Engineer: The target is a PadR-like family transcriptional regulator from Bacillota: MCQSHGHGHRHGSCRCAASIERFMQPCLLLLLRRRPTHGYELMRYLEEFGFSGEDLDPGTVYRNLRRLEEEGLVSSRWDTSGGGPARRLYRLTPEGEEMLAAWVEVIKRQKSRLELFLQKYQEEFGRLE

The starting minibinder is: NPNMTEREQYEEYLKKQFKLIKKRHLERVKKALIKAGKPGLIEETLKKESKRFDRVFARKLGELLEFYDDVV

In silico complex, binder last:
């Protein structure tokens, strides 16, 4: 959720941007659970989760991958098999796969709370059509 | 636990999961060292990895709880 204050613009990120950046990590883990993937392919696949524009710049994506690798949740190697310039190939570690399961649990809980809201709305107003 | 809020229950769940992840990781490291013929490195390596995981998981716990808190 973004907040605007009447004291002018300050250096710092909006809370909405911070929440979106945190959601990128489980999305990257999910994409890598399927198979090892190059960074540029990961950027393209992130569009499937609704990332676009400012949220999907290469610096942000590679910063998240670097952080995940430093944490031991992702690993990478140089891949020269494509005949062009070497590219980083990323993969999920066993610890990353287990961390993904923890993320899935929090996402399920958030989904359930949102669904409860929609259920209550439907119960009260959905029969009026 | 009937006296805990939903958020406190989730935090306890995460702490339990992080302990399990750490345990499995240390077991993998130990097995890898034995397979490599380097059992003499086990104690020092597990000590370093245990400290690293504690630092990582303290940060991840905060990140996951902040994500939990972002939904009304």
């Amino acid at each position: 959720m973004c907040q605007s204050h009447g004291h002018g613009h300050r250096h710092g990120s909006c809370r909405c941007a911070a929440s979106i950046e945190r959601f990128m990590q489980p999305c990257l883990l999910l994409l890598l659970r399927r198979r090892p993937t190059h960074g540029y392919e990961l950027m393209r696949y992130l569009e499937e989760f609704g990332f676009s524009g400012e949220d999907l710049d290469p610096g942000t994506v590679y910063r998240n991958l670097r952080r995940l690798e430093e944490e031991g949740l992702v690993s990478s190697r140089w891949d020269t098999s494509g005949g062009g310039p070497a590219r980083r190939l990323y993969r999920l570690t066993p610890e990353g796969e287990e961390m993904l399961a923890a993320w899935v649990e929090v996402i399920k809980r958030q989904k359930s709370r949102l669904e409860l809201f929609l259920q209550k709305y439907q119960e009260e107003f959905g029969r009026l059509e | 636990n009937p006296n805990m809020t939903e958020r406190e229950q989730y935090e306890e769940y995460l702490k339990k999961q992080f302990k399990l992840i750490k345990k499995r990781h240390l077991e993998r490291v130990k097995k890898a060292l034995i397979k490599a013929g380097k059992p003499g490195l086990i104690e020092e390596t597990l000590k370093k990895e245990s400290k690293r995981f504690d630092r990582v998981f303290a940060r991840k716990l905060g990140e996951l709880l902040e994500f939990y808190d972002d939904v009304v």

Analyst: Every structure, gain, loss and neutral effect described here is a computational estimate, not a measurement.

Engineer: With the starting design as the template, is the T5S/Y68F mutant worse at binding?

Analyst: No, they're predicted to be comparable, so the template stays. Binder position 5, in a loop, makes no lasting target contact either way. On helix 2, F68 lies against target V106 as the tyrosine does, while its backbone hydrogen bond moves from target R113 to Q110. Binder E6 also gains a salt bridge to target R113.

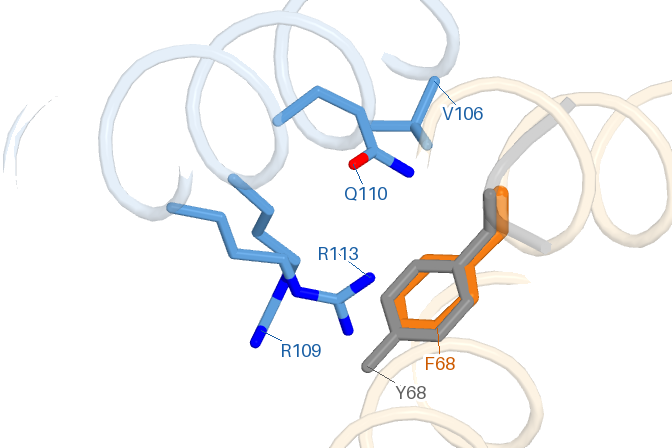
Y68F near target V106, R109, Q110 and R113, with the old side chain gray, the new one orange and target residues blue. In every panel, a dashed line is a polar contact in that particular model; the text counts only contacts that most of the models share.

Engineer: Would I21L/R52E help or hurt the interaction with the target?

Analyst: Hurt, badly, in the prediction. In the template, I21 on helix 1 rests against target E95 and E98, and R52 on helix 2 hydrogen bonds to the backbone of target E71. The mutant cannot be placed reliably. Glutamate may be repelled by this acidic surface, but the leucine could share the blame.

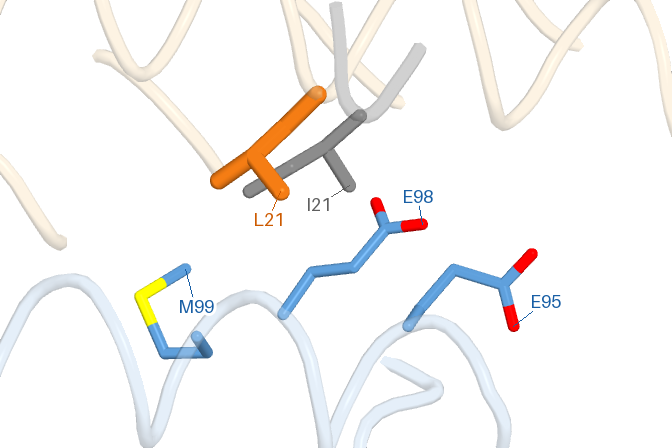
I21L beside target E95, E98 and M99.

Engineer: What would you expect if F67Y were applied to the binder?

Analyst: Expect roughly unchanged binding, so F67 stays. This helix 2 ring nestles among target F23, W103, V106, I107 and Q110. Tyrosine trades the I107 and Q110 packing for target R22 but keeps the rest, including a backbone hydrogen bond to Q110. The largely hydrophobic patch seems to accept either ring.

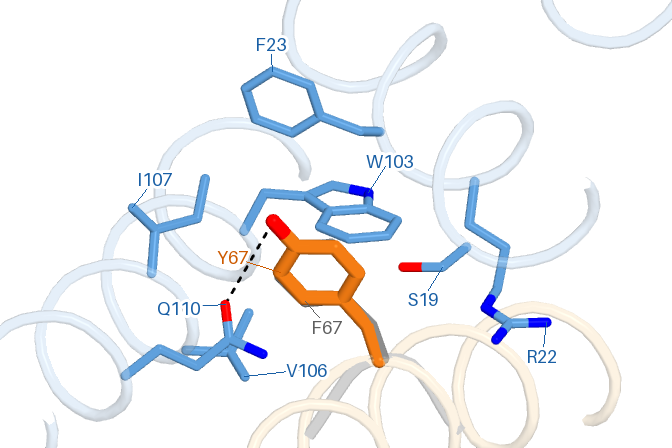
F67Y among target R22, F23, W103, V106, I107 and Q110.

Engineer: Is R24V/F67R a weaker binder than the template?

Analyst: Yes, it's predicted to be far weaker, with no dependable bound arrangement. Binder R24 on helix 1 only grazes target E98, whereas F67 fills the patch around target F23 and W103. Putting a charge there is the likelier cause, though neither substitution is tried alone.

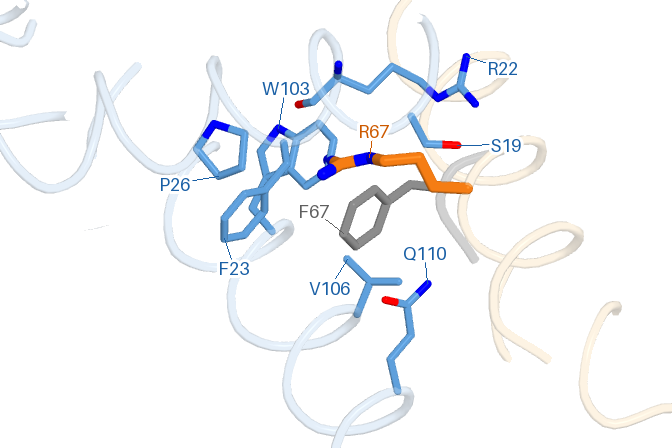
F67R, laid onto the template's pose, near target F23, W103, V106 and Q110.

Engineer: Would Y13M/R28K help or hurt?

Analyst: Hurt, by a large predicted margin, and the binder's placement becomes uncertain. On the template's helix 1, Y13 leans on target E105, while R28 touches target P94 and forms salt bridges with E95 and E98. Lysine keeps the charge but may not span those carboxylates as arginine's broad guanidinium group can. Losing the tyrosine ring may matter too.

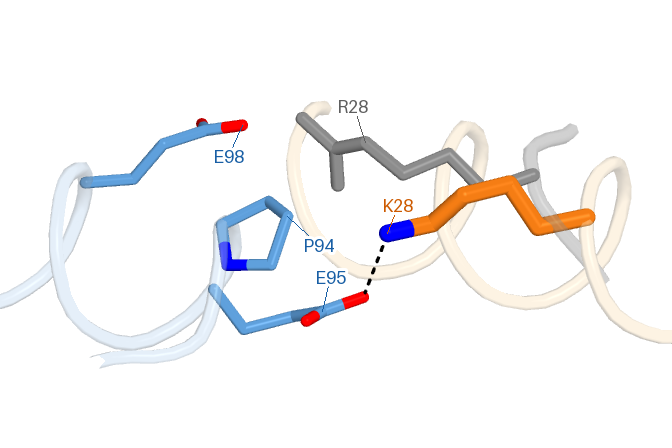
R28K beside target P94, E95 and E98.

Engineer: What should I expect from K60I?

Analyst: Expect weaker binding, likely. Binder K60 on helix 2 hydrogen bonds to target Q25, forms a salt bridge with E71 and lies along E71 and M99. Isoleucine retains only the M99 contact. That suggests the site rewards lysine's charged tip as well as its hydrocarbon stem.

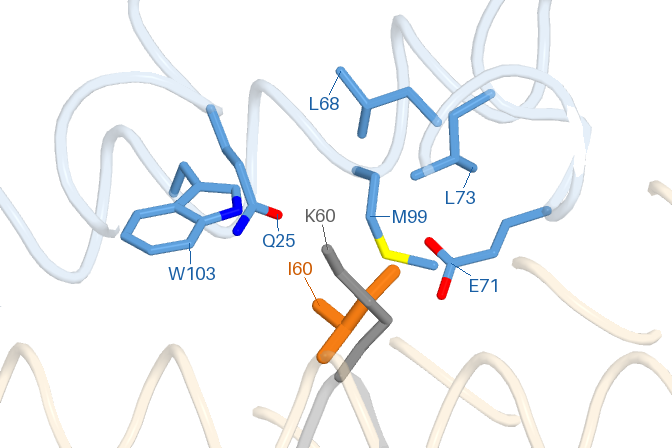
K60I among target Q25, E71, M99 and W103.

Engineer: Does F53M/D70E bind worse than the template?

Analyst: No, the two are modelled as comparable, and the template is unchanged. On helix 2, F53 packs against target E95, which methionine hardly reaches. Binder E70 preserves the aspartate's salt bridge to target R22 and replaces its hydrogen bond to S19 with packing against R15 and S19. Either acid appears to suit this basic patch.

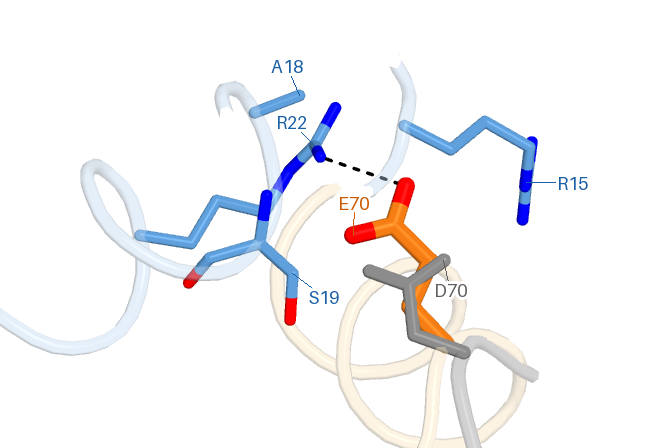
D70E near target R15, S19 and R22.

Engineer: Would R28M/K60F strengthen or weaken the interaction?

Analyst: Weaken it greatly, according to the prediction, which yields no convincing complex. Both substitutions remove positive charges that pair with the target: binder R28 with target E95 and E98, and binder K60 with target E71. Nonpolar replacements cannot form those salt bridges, which plausibly explains the drop, though their shares can't be separated.

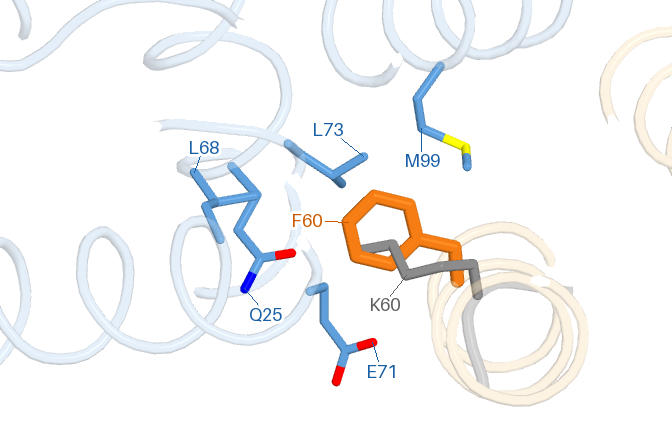
K60F near target Q25, E71 and M99.

Engineer: What would you expect with R28M/V71Q?

Analyst: Expect much weaker binding, again without a trustworthy placement. Methionine gives up binder R28's charge pairing with target E95 and E98, and glutamine puts a polar group where V71, at the end of helix 2, meets target L114. Each mutant lacking R28 fares very poorly, which points to that arginine, but each also carries another substitution.

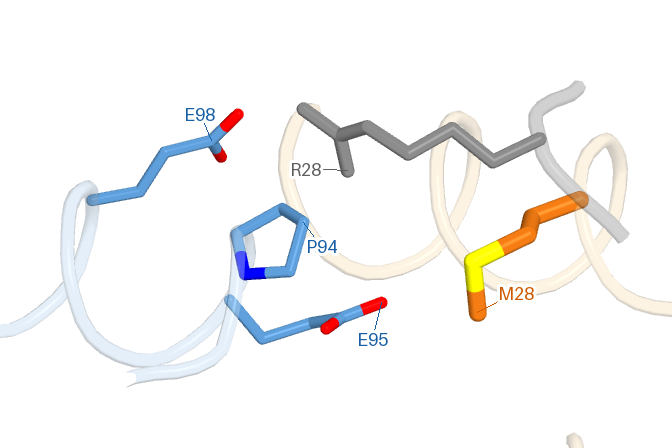
R28M beside target P94, E95 and E98.

Engineer: Is E66Q worse at binding than the template?

Analyst: No, their predicted binding is similar, so E66 stays. This helix 2 glutamate packs against target R22 and forms a salt bridge with it. Glutamine keeps just the packing, and binder L64 gains contact with target A102. The bridge looks dispensable, perhaps because binder D70 also pairs with that arginine.

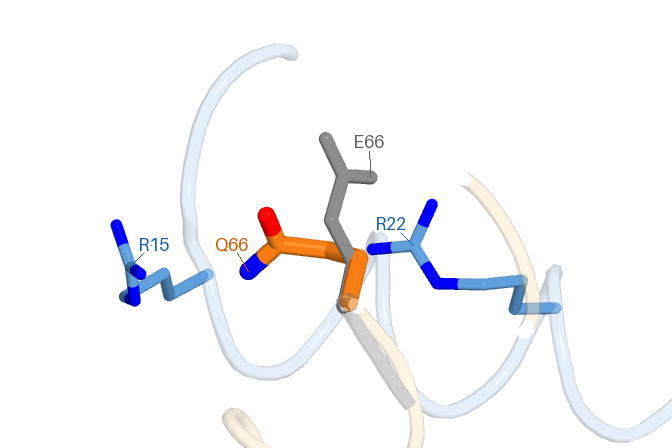
E66Q near target R15 and R22.

Engineer: Would H25K help or hurt?

Analyst: Neither, really, by the computed ranking. Binder H25 on helix 1 sits against target E95 and hydrogen bonds to it. Lysine keeps the contact but loses the bond, and no salt bridge takes its place. A nearby opposite charge evidently doesn't guarantee a gain, and H25 is retained.

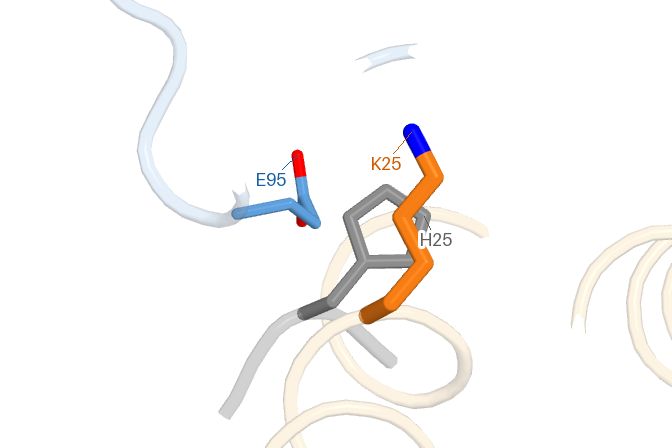
H25K beside target E95.

Engineer: What would you expect from K60L/F67T?

Analyst: Expect weaker binding, likely. Binder L60 still touches target E71, but without lysine's salt bridge, its hydrogen bond to Q25 or its contact with M99. Binder T67 merely brushes target R22 and Q110, leaving the hydrophobic patch vacant. Both helix 2 losses probably contribute, though the pair doesn't show how much each costs.

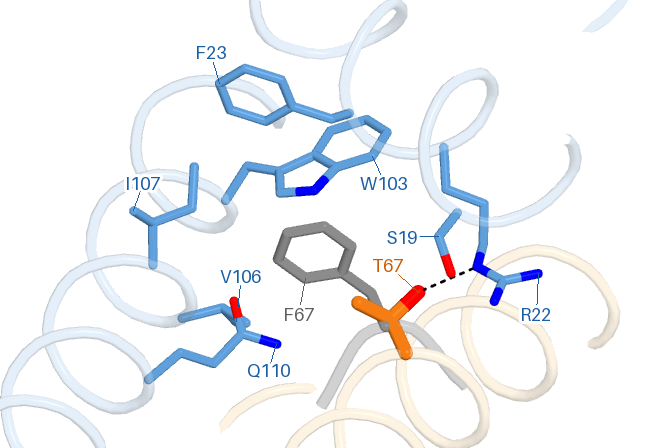
F67T among target R22, F23, W103, V106 and Q110.

Engineer: Is the L64S mutant weaker than the template?

Analyst: No, they're predicted to be about level, and the starting design remains the template. L64 on helix 2 packs against target W103, and serine hydrogen bonds to it instead. Neighboring contacts shift: binder L14 and Q17 reach target V106 and A102, respectively, while binder F67 loses target W103. The gains and losses may cancel.

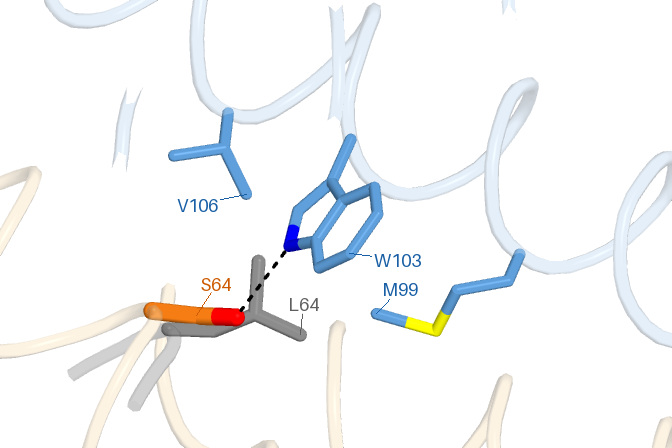
L64S near target M99, W103 and V106.

Engineer: Would R59T help or hurt the interaction?

Analyst: Neither, really, as modelled, so it isn't adopted. Binder R59 on helix 2 lies close to the like-charged target R67. Threonine removes that pairing and scarcely reaches the arginine, but binder K60 now sits near it, so the repulsion may simply move.

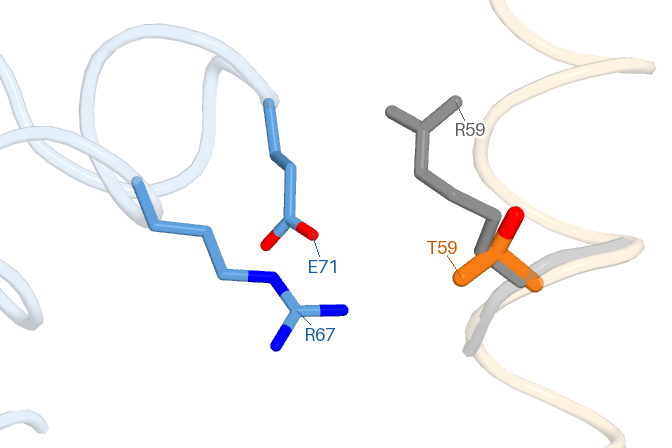
R59T near target R67 and E71.

Engineer: What would you expect if F53V/F57L were applied?

Analyst: Expect stronger binding, probably, and this mutant becomes the template. Both helix 2 side chains shrink: V53 gives up the ring's contact with target E95, and L57 only skims target M99, where F57 packs. Elsewhere, binder Y10 gains target E105 and binder L64 gains target A102. Those contacts also appear in neutral mutants, so they don't explain the improvement. Smaller residues might let the helices settle better, but neither substitution can be credited alone.

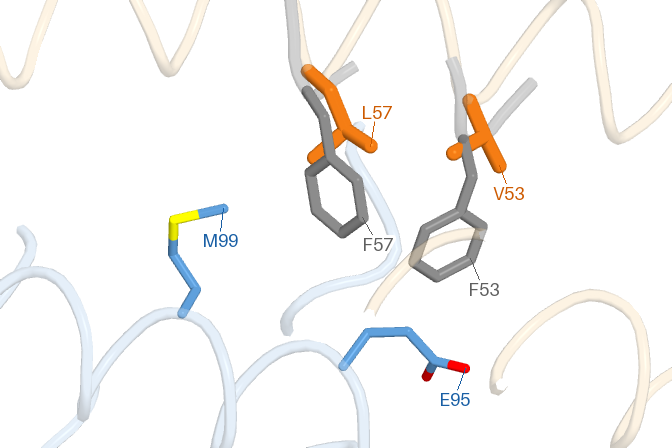
F53V and F57L near target E95 and M99.

Engineer: Is E6D worse at binding than this new template?

Analyst: No, it's predicted to be better, and it is carried forward. Binder E6, at the start of helix 1, makes only glancing contact with target R109, whereas aspartate forms a salt bridge with it. The charge is the same, so the shorter side chain presumably holds its carboxylate in a more suitable place.

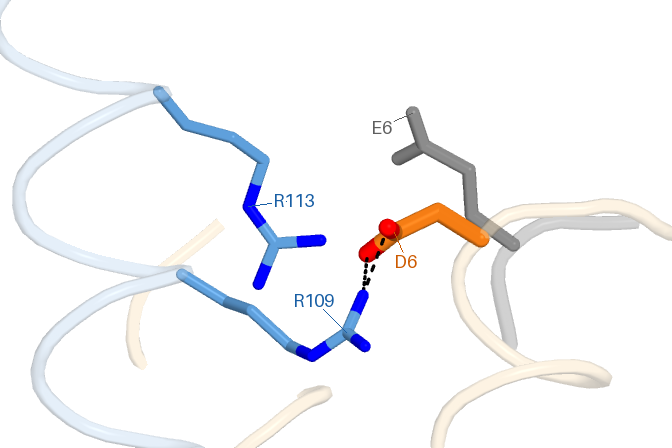
E6D near target R109 and R113.

Engineer: Which design ranks best overall?

Analyst: The E6D/F53V/F57L mutant, which is predicted to bind far better than the start and has a confidently modelled interface. Its sequence is: NPNMTDREQYEEYLKKQFKLIKKRHLERVKKALIKAGKPGLIEETLKKESKRVDRVLARKLGELLEFYDDVV

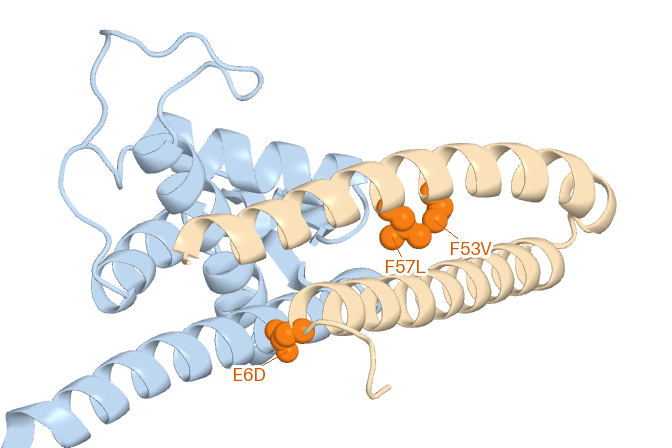
The whole final complex, with the target pale blue, the binder pale orange and the E6D, F53V and F57L side chains as orange spheres.

Engineer: So what does this target want from a binder?

Analyst: The predictions favor hydrophobic packing flanked by matched charges. Binder position 67 suits an aromatic ring, phenylalanine or tyrosine, against target F23, W103 and V106. In the best design, binder Y10, Y13, F18, L64 and Y68 extend that packing along the target helix running from M99 to R113.

On the target's acidic side, they favor binder R28 facing target E95 and E98, and binder K60 reaching target E71 and Q25. The case for K60 includes a single substitution, while that for R28 rests on paired ones. Opposite the target's arginines, they favor acids: aspartate at binder position 6 for target R109, and aspartate or glutamate at 70 for target R22. At binder positions 53 and 57, valine and leucine together rank above the phenylalanines.

Engineer: And what should be avoided?

Analyst: The predictions disfavor nonpolar residues at binder position 60. They also disfavor the paired mutants that replace R28, even with lysine, or put arginine or threonine at 67, as well as I21L/R52E. Binder positions 25, 59, 64 and 66 tolerate the substitutions tried, so variation looks safer there than at 28, 60 or 67.